Side-chain swaps in a minibinder against a bacterial ABC transporter ATPase

The target is a bacterial protein annotated as an ABC transporter ATPase, possibly a single domain of it. Its sequence is: MPEVPFSQIPDDARVWVFGAARPLNADEQRRVTDHVDAFIRQWAAHGSPVVGGRELRHDQFLLVAADERATGVSGCSIDTLFRTLGDLEREMGLPLRDGGLVFFRGEDGQVEAEPRPAFRKRALSGGVGPDTVVFDNTVTHVGDVRAGRWETPLARAWHARAFPVGTTADAPGA

The site combines helices, strands and loops, with aromatic side chains lying among charged ones. The starting design, a 72-residue minibinder, is: MKKKKKKKVKEFLKKYPNAFDNPQILEQKLEELSPEEVDELIEIVKEELKQNPDSERLKFALKALKKIKKLR

The predicted pose of the binder on its target:
Amino acid sequence: MPEVPFSQIPDDARVWVFGAARPLNADEQRRVTDHVDAFIRQWAAHGSPVVGGRELRHDQFLLVAADERATGVSGCSIDTLFRTLGDLEREMGLPLRDGGLVFFRGEDGQVEAEPRPAFRKRALSGGVGPDTVVFDNTVTHVGDVRAGRWETPLARAWHARAFPVGTTADAPGA
Amino acid sequence: MKKKKKKKVKEFLKKYPNAFDNPQILEQKLEELSPEEVDELIEIVKEELKQNPDSERLKFALKALKKIKKLR
Repeated sequence: MPEVPFSQIPDDARVWVFGAARPLNADEQRRVTDHVDAFIRQWAAHGSPVVGGRELRHDQFLLVAADERATGVSGCSIDTLFRTLGDLEREMGLPLRDGGLVFFRGEDGQVEAEPRPAFRKRALSGGVGPDTVVFDNTVTHVGDVRAGRWETPLARAWHARAFPVGTTADAPGA
Repeated sequence: MKKKKKKKVKEFLKKYPNAFDNPQILEQKLEELSPEEVDELIEIVKEELKQNPDSERLKFALKALKKIKKLR
């Protein structure tokens, strides 16, 4: 069986994280999971089934994983994953592969997504800080997700280096 | 001159060996490269596409790189 529960996939499995610009409603989530499950059941590389799984997190992120212990992914198998997501995006009218969005938790704890220039401005103005939770959708292995390297404080993520935080220290004479 | 830029791009690709398998890496890590180094990376992807013209991941990667270049 090429599809298994995400919880059974090992830490050294490959992972791809795709974020929607807004939370998915129940119908959208069902359409995404049905489409992705159909893909994973037929996912193949090197003439063999890829052992894969998927998970939706926070009503907004699609995680797809490939357990490479029996069959490693190939360029062609990854191309098929991206083509499948492209077809899904077009059917739903909803981008899922926009790496130009920055995903973070706002002050109310809700996941927010905004373009990099907007996030840069927010960071420079002190609207986020080192403890702000961000989502590093560039993680590559399931173990990264489980170890807290995907959903993580800004201070520990690539975001800290990419987006200078406006840490206006209290002026000494204040 | 061009050798220094190619060395930086080579080091970037070694640091992120999955960059063309997950183009979000390119979109989010390109700040480590100068605009000229991004141009070199674009040429590498174009050359790879000549070998694999139907590659969806490489087409997407090229689109992502060009988008980021325009935003910088």

All structures and outcomes here come from a structural model and are plausible predictions that no experiment has checked. Every swap is in the binder, and each variant is compared with its parent, the best design up to that point.

Variant 1 carries p.Glu27Ser in helix 2, where the glutamate rests against target Gly99 and hydrogen bonds to its backbone. The swap is predicted to be advantageous, and this variant becomes the parent. Ser27 makes a backbone hydrogen bond with target Arg116, binder Ile68 reaches the same arginine, and binder Asn22 bonds to the backbone of target Val139, although binder Asp54 loses its bond to target Arg83. A smaller, neutral side chain may sit more easily beside the loop bearing target Asp98.

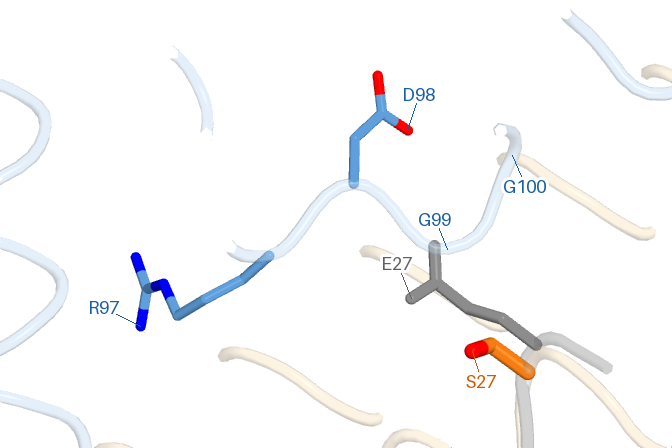
The p.Glu27Ser swap beside target Arg97, Asp98, Gly99 and Gly100, with the old side chain gray, the new one orange and target residues blue. Each close-up shows one of several predicted models, with close polar atoms joined by dashes; a bond that most other predictions lack is treated as absent in the text.

Variant 2 combines the loop swaps p.Pro23Asp and p.Ser55Arg. The proline lies against target Phe82, and the serine hydrogen bonds to target Asp79. The result is a large predicted loss. Asp23 touches target Gly99 and Arg55 forms a salt bridge with target Asp79, but the binder shifts and its Asn22 leaves target Trp16 and Val139. Replacing a rigid, nonpolar ring with a charge is a plausible cause, though the two swaps cannot be separated.

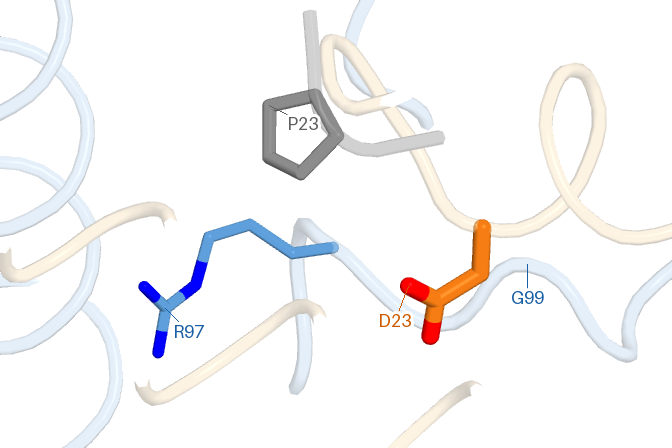
The p.Pro23Asp swap near target Arg97 and Gly99, with the parent overlaid on the new pose.

Variant 3 pairs p.Lys29Phe in helix 2 with p.Arg57Tyr in helix 4. The lysine forms a salt bridge with target Asp136 and touches target Thr138 and Trp158. The arginine pairs with target Asp79 and lies along target Gly75, Ile78 and Phe82. By the model, this variant is far less likely to bind. Phe29 finds no lasting contact, while Tyr57 keeps the packing but gives up the salt bridge and a hydrogen bond to the backbone of target Gly75. Lost charge pairing at either position could contribute.

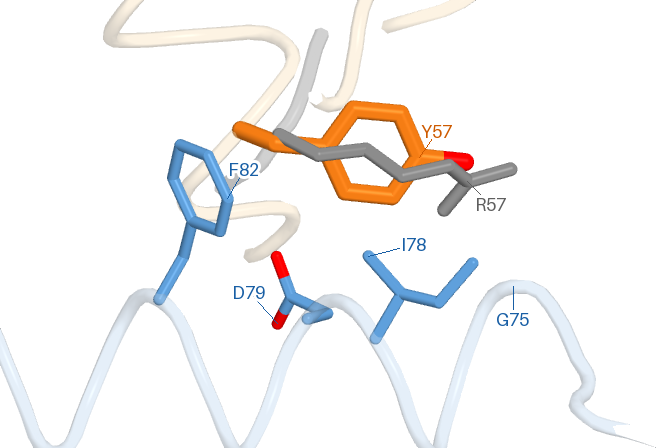
The p.Arg57Tyr swap among target Gly75, Ile78, Asp79 and Phe82.

Variant 4 has p.Lys29Tyr alone, replacing the lysine that meets target Asp136, Thr138 and Trp158. It underperforms in silico. Like phenylalanine, tyrosine fails to settle against the target, and neighboring binder Gln28 also loses touch with target Thr138. Lysine's flexible stem and charged tip seem to reach a surface that these rings miss.

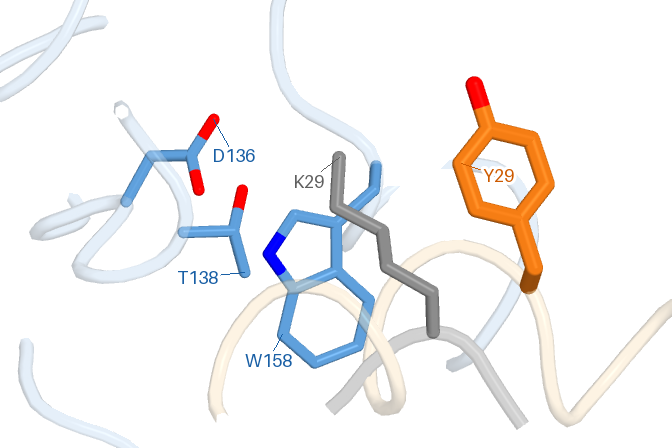
The p.Lys29Tyr swap with target Asp136, Thr138 and Trp158.

Variant 5 introduces p.Asn18Arg in a loop and p.Lys67Phe in helix 4. The asparagine only grazes target Arg14, Thr140 and His141, while the lysine forms a salt bridge with target Asp98. Together the swaps are predicted to be damaging. Arg18 pairs with target Glu68 but brings its positive charge close to target Arg14, and Phe67 trades the salt bridge for contact with target Gly100. The repulsion, the missing bridge or both may be responsible.

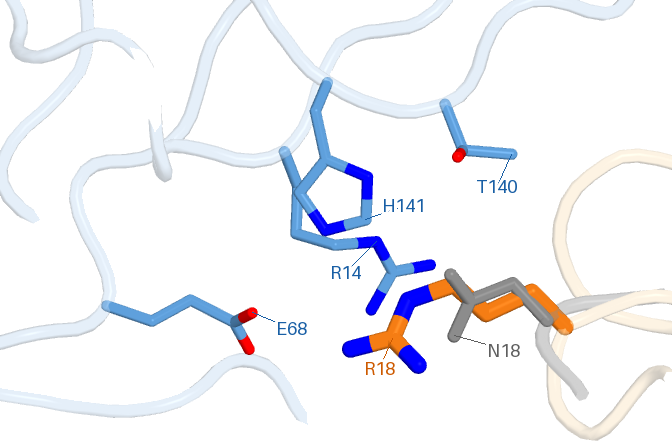
The p.Asn18Arg swap beside target Arg14, Glu68, Thr140 and His141.

Variant 6 carries p.Asp21Val and p.Ile25Thr. The loop aspartate forms a salt bridge with target Arg14, makes a backbone hydrogen bond with target Trp16 and touches target Ile78. The isoleucine, in helix 2, leans on target Thr138. A large predicted loss follows. Val21 meets target Trp16, Phe18 and Ile78, and Thr25 stays on target Thr138, but the binder moves and its Asn22 and Pro23 lose their partners. The aspartate's directional bonds may position this loop as nonpolar packing cannot, although Thr25 may share the blame.

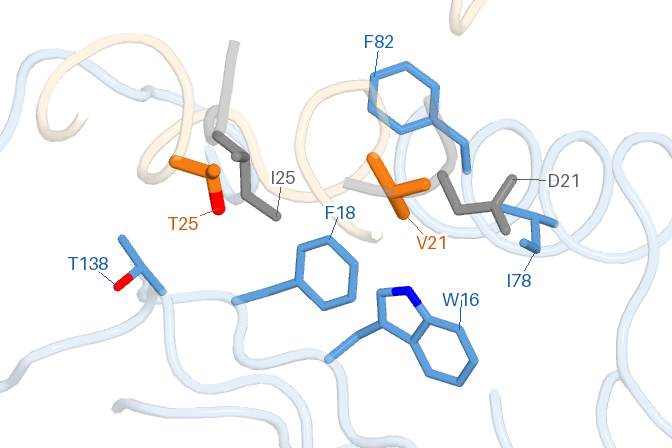
The p.Asp21Val and p.Ile25Thr swaps with target Trp16, Phe18, Ile78, Phe82 and Thr138, the parent overlaid on the new pose.

Variant 7 joins p.Lys29Tyr to p.Glu31Tyr, both in helix 2. The lysine contacts target Asp136, Thr138 and Trp158, and the glutamate pairs with target Arg116 and Arg120 while touching target Ala162. The combination underperforms in silico. Tyr29 again has no stable partner, and Tyr31 turns to target Arg161, packing and hydrogen bonding there. That contact apparently does not make up for the salt bridges surrendered, but the effect of Tyr31 alone is unknown.

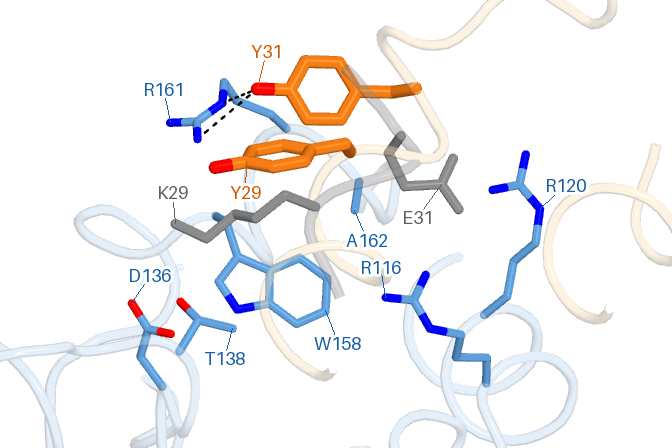
The p.Glu31Tyr and p.Lys29Tyr swaps with target Arg116, Arg120, Asp136, Trp158 and Arg161.

Variant 8 makes p.Phe60Met in helix 4, where the ring lies against target Phe82 and Arg97. The swap is predicted to be tolerated, with no clear change, so the parent is retained. Met60 touches the same residues, while some contacts come and go elsewhere. A sizable nonpolar side chain seems sufficient here, aromatic or not.

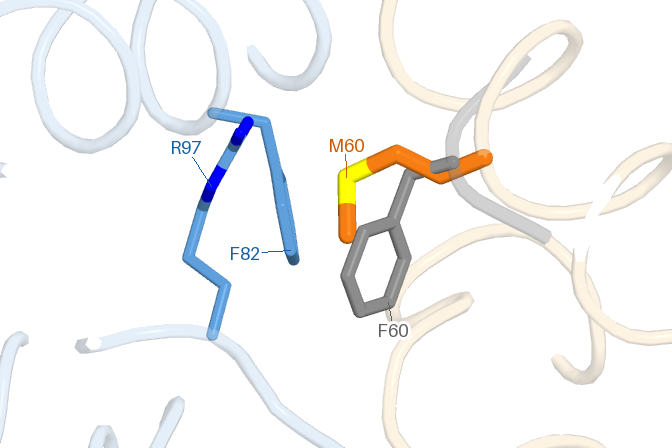
The p.Phe60Met swap against target Phe82 and Arg97.

In variant 9, p.Pro23Ala replaces the loop proline that rests on target Phe82. This is predicted to be severely damaging. Ala23 makes no persistent contact, binder Asn22 and Gln24 lose their bonds to the target backbone, and binder Lys29 leaves target Trp158. Because proline restricts the backbone as well as offering a nonpolar surface, it probably also holds its neighbors in place.

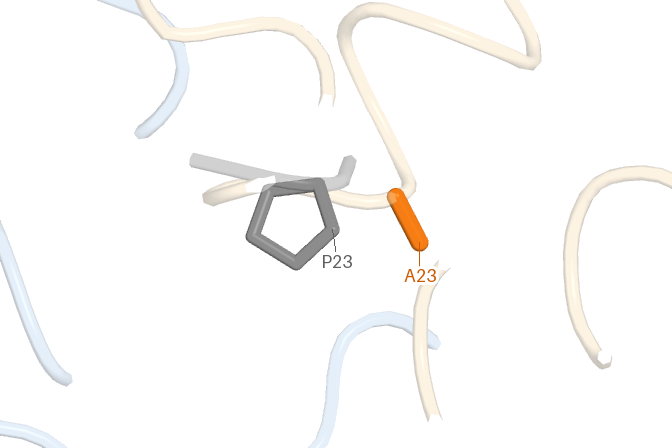
The p.Pro23Ala swap, with the parent overlaid on the new pose.

Variant 10 carries p.Glu56Phe in helix 4. The glutamate touches target Phe82 and Arg83 and makes a backbone hydrogen bond with target Asp79. The model finds the variant less likely to bind. Phe56 keeps that bond and lies against target Asp79 and Arg83, but neither it nor binder Arg57 now reaches target Phe82. The ring may disturb local packing, and an acid probably suits the nearby target arginine better.

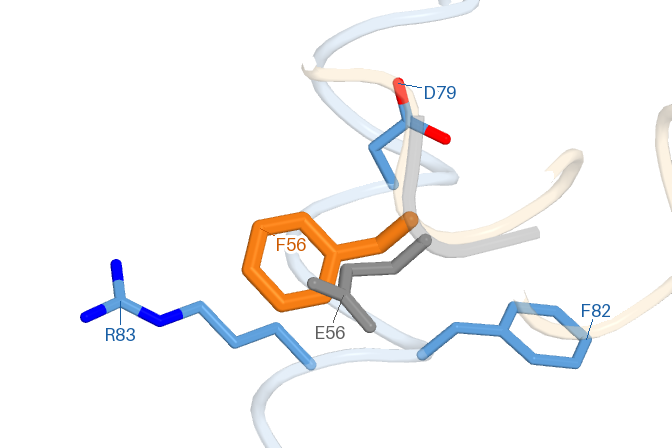
The p.Glu56Phe swap beside target Asp79, Phe82 and Arg83.

Variant 11 uses p.Lys67Asp to reverse the charge of the helix 4 residue paired with target Asp98. The outcome is a predicted loss. Asp67 has no lasting target contact, and adjacent binder Ile68 parts from target Arg116. Both replacements of this lysine remove the salt bridge, which suggests that its reach and positive charge are useful.

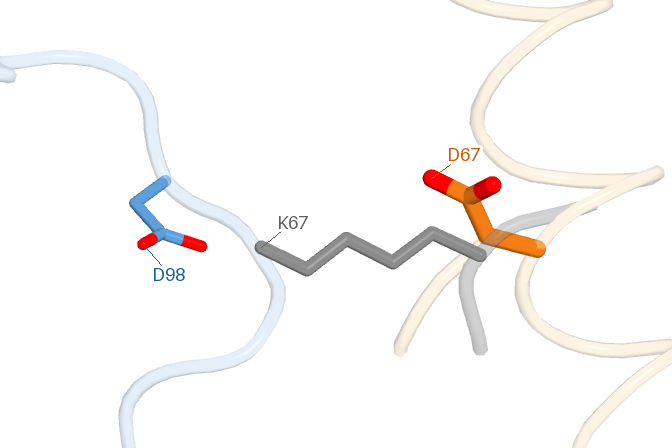
The p.Lys67Asp swap with target Asp98.

Variant 12 makes p.Gln28Phe in helix 2. The glutamine hydrogen bonds to the backbone of target Gly99 and touches target Thr138 and Trp158. In silico, the variant underperforms. Phe28 packs broadly, against target Gly100, Leu101, Val102, Arg116, Trp158 and Phe163, yet it cannot make the amide's hydrogen bond, and binder Asn22 and Gln24 lose theirs to the target backbone too. The added packing seems not to repay these polar losses.

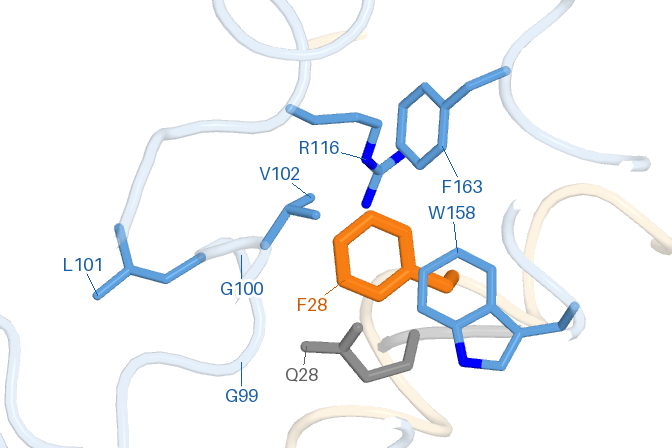
The p.Gln28Phe swap among target Gly99 to Val102, Arg116, Trp158 and Phe163.

Variant 13 makes p.Gln24Tyr in the loop before helix 2, where the glutamine hydrogen bonds to the backbone of target Val17. It is a predicted gain and becomes the parent, keeping Ser27. Tyr24 bonds to the backbone of target Gly19 and lies against target Gly99 and Asn137, while binder Pro23 moves from target Phe82 to target Phe18 and Arg97. Tyrosine probably suits this spot because it adds a ring for packing while still offering a hydrogen bond.

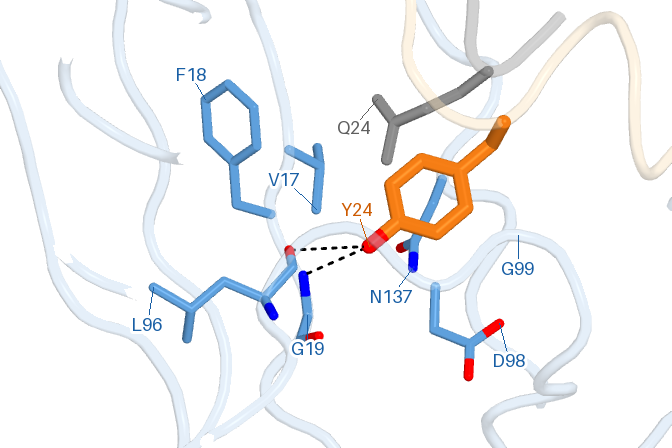
The p.Gln24Tyr swap near target Val17, Phe18, Gly19, Gly99 and Asn137.

Variant 14 applies p.Tyr24Asn to the tyrosine now contacting target Gly19, Gly99 and Asn137. By the model, binding becomes far less likely. Asn24 hydrogen bonds to the backbones of target Val17 and Asn137 and touches target Thr138, and binder Pro23 returns to target Phe82. Hydrogen bonding alone therefore seems unable to replace the reach and bulk of tyrosine.

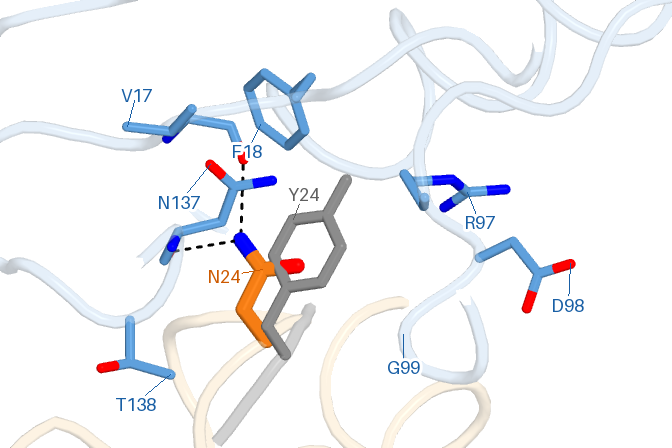
The p.Tyr24Asn swap near target Val17, Gly99, Asn137 and Thr138.

Variant 15 carries p.Lys66Glu at a helix 4 position with no regular target partner. The swap is predicted to be neutral and is not kept. Glu66 is likewise unengaged, which probably explains why a charge reversal matters less here than at neighboring binder Lys67.

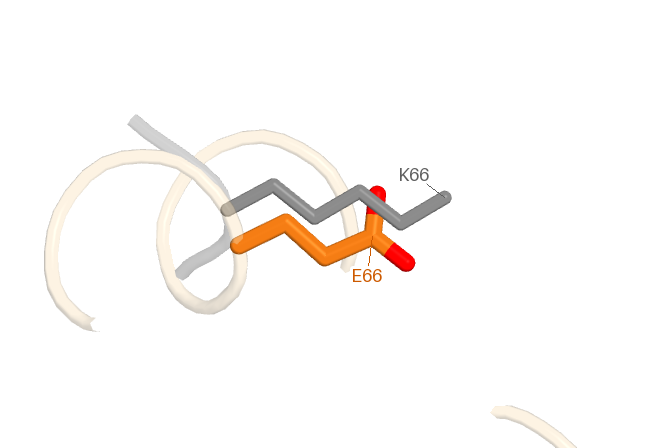
The p.Lys66Glu swap, with no target residue near enough to be drawn.

Variant 16 combines p.Leu30Gln in helix 2 with p.Arg57Tyr in helix 4. The leucine has no stable target contact, whereas the arginine pairs with target Asp79, bonds to the backbone of target Gly75 and touches target Ile78 and Phe82. The variant outperforms its parent in silico, and both swaps are kept. Gln30 reaches target Arg116, Tyr57 covers target Gly75, Ile78, Asp79 and Phe82, and binder Tyr24 extends its packing to target Arg97 and Thr138. Broader packing may offset the lost salt bridge, but neither swap can be credited alone. Since Tyr57 is acceptable here, Phe29 is the likelier culprit in variant 3, although the parents differ.

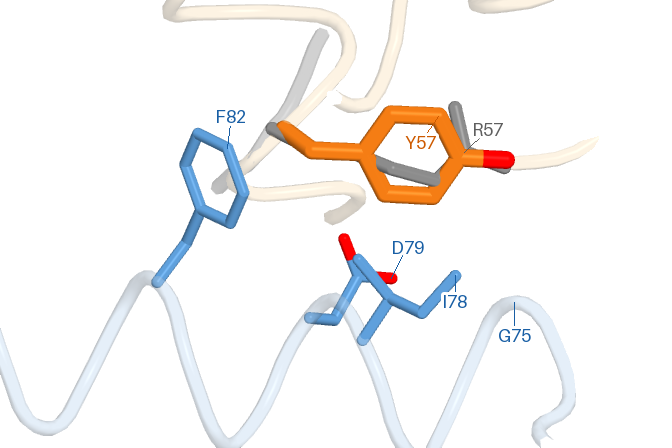
The p.Arg57Tyr swap against target Gly75, Ile78, Asp79 and Phe82.

The best design overall is variant 16, carrying p.Gln24Tyr, p.Glu27Ser, p.Leu30Gln and p.Arg57Tyr. By the model, it is far more likely to bind than the starting design, and its interface is predicted with confidence. Its sequence is: MKKKKKKKVKEFLKKYPNAFDNPYILSQKQEELSPEEVDELIEIVKEELKQNPDSEYLKFALKALKKIKKLR

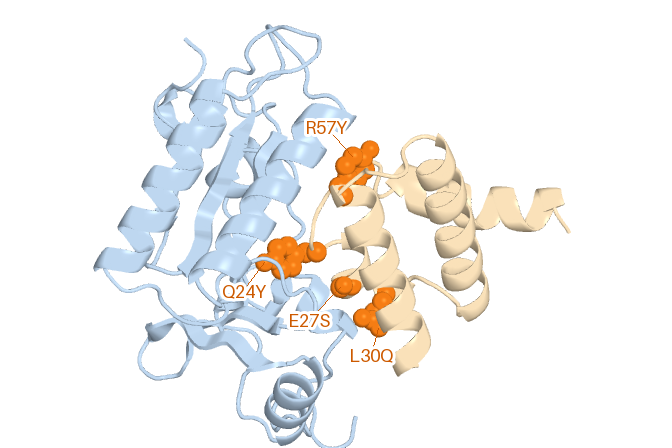
The whole final complex, with the target pale blue, the binder pale orange and side chains that differ from the start as orange spheres.

The predictions favor a binder whose loop presents Asp21 to target Arg14, a rigid Pro23 to target Phe18 and Phe82, and a Tyr24 that both packs and bonds to the target backbone. In helix 2 they favor a small Ser27 beside target Gly99, a hydrogen-bonding Gln28 and a flexible Lys29 near target Thr138 and Trp158, and probably an acidic Glu31 facing target Arg116 and Arg120. In helix 4 they favor Glu56 near target Arg83, phenylalanine or methionine at position 60, and lysine at 67, although its bridge to target Asp98 is not seen in the final complex. Gln30 and Tyr57 are supported only as a pair, and the cases for Asp21 and Glu31 also rest on double swaps. The predictions argue against replacing Pro23, shortening Tyr24, putting an acid at binder position 67, or placing aromatic rings at binder positions 28, 29 and 56.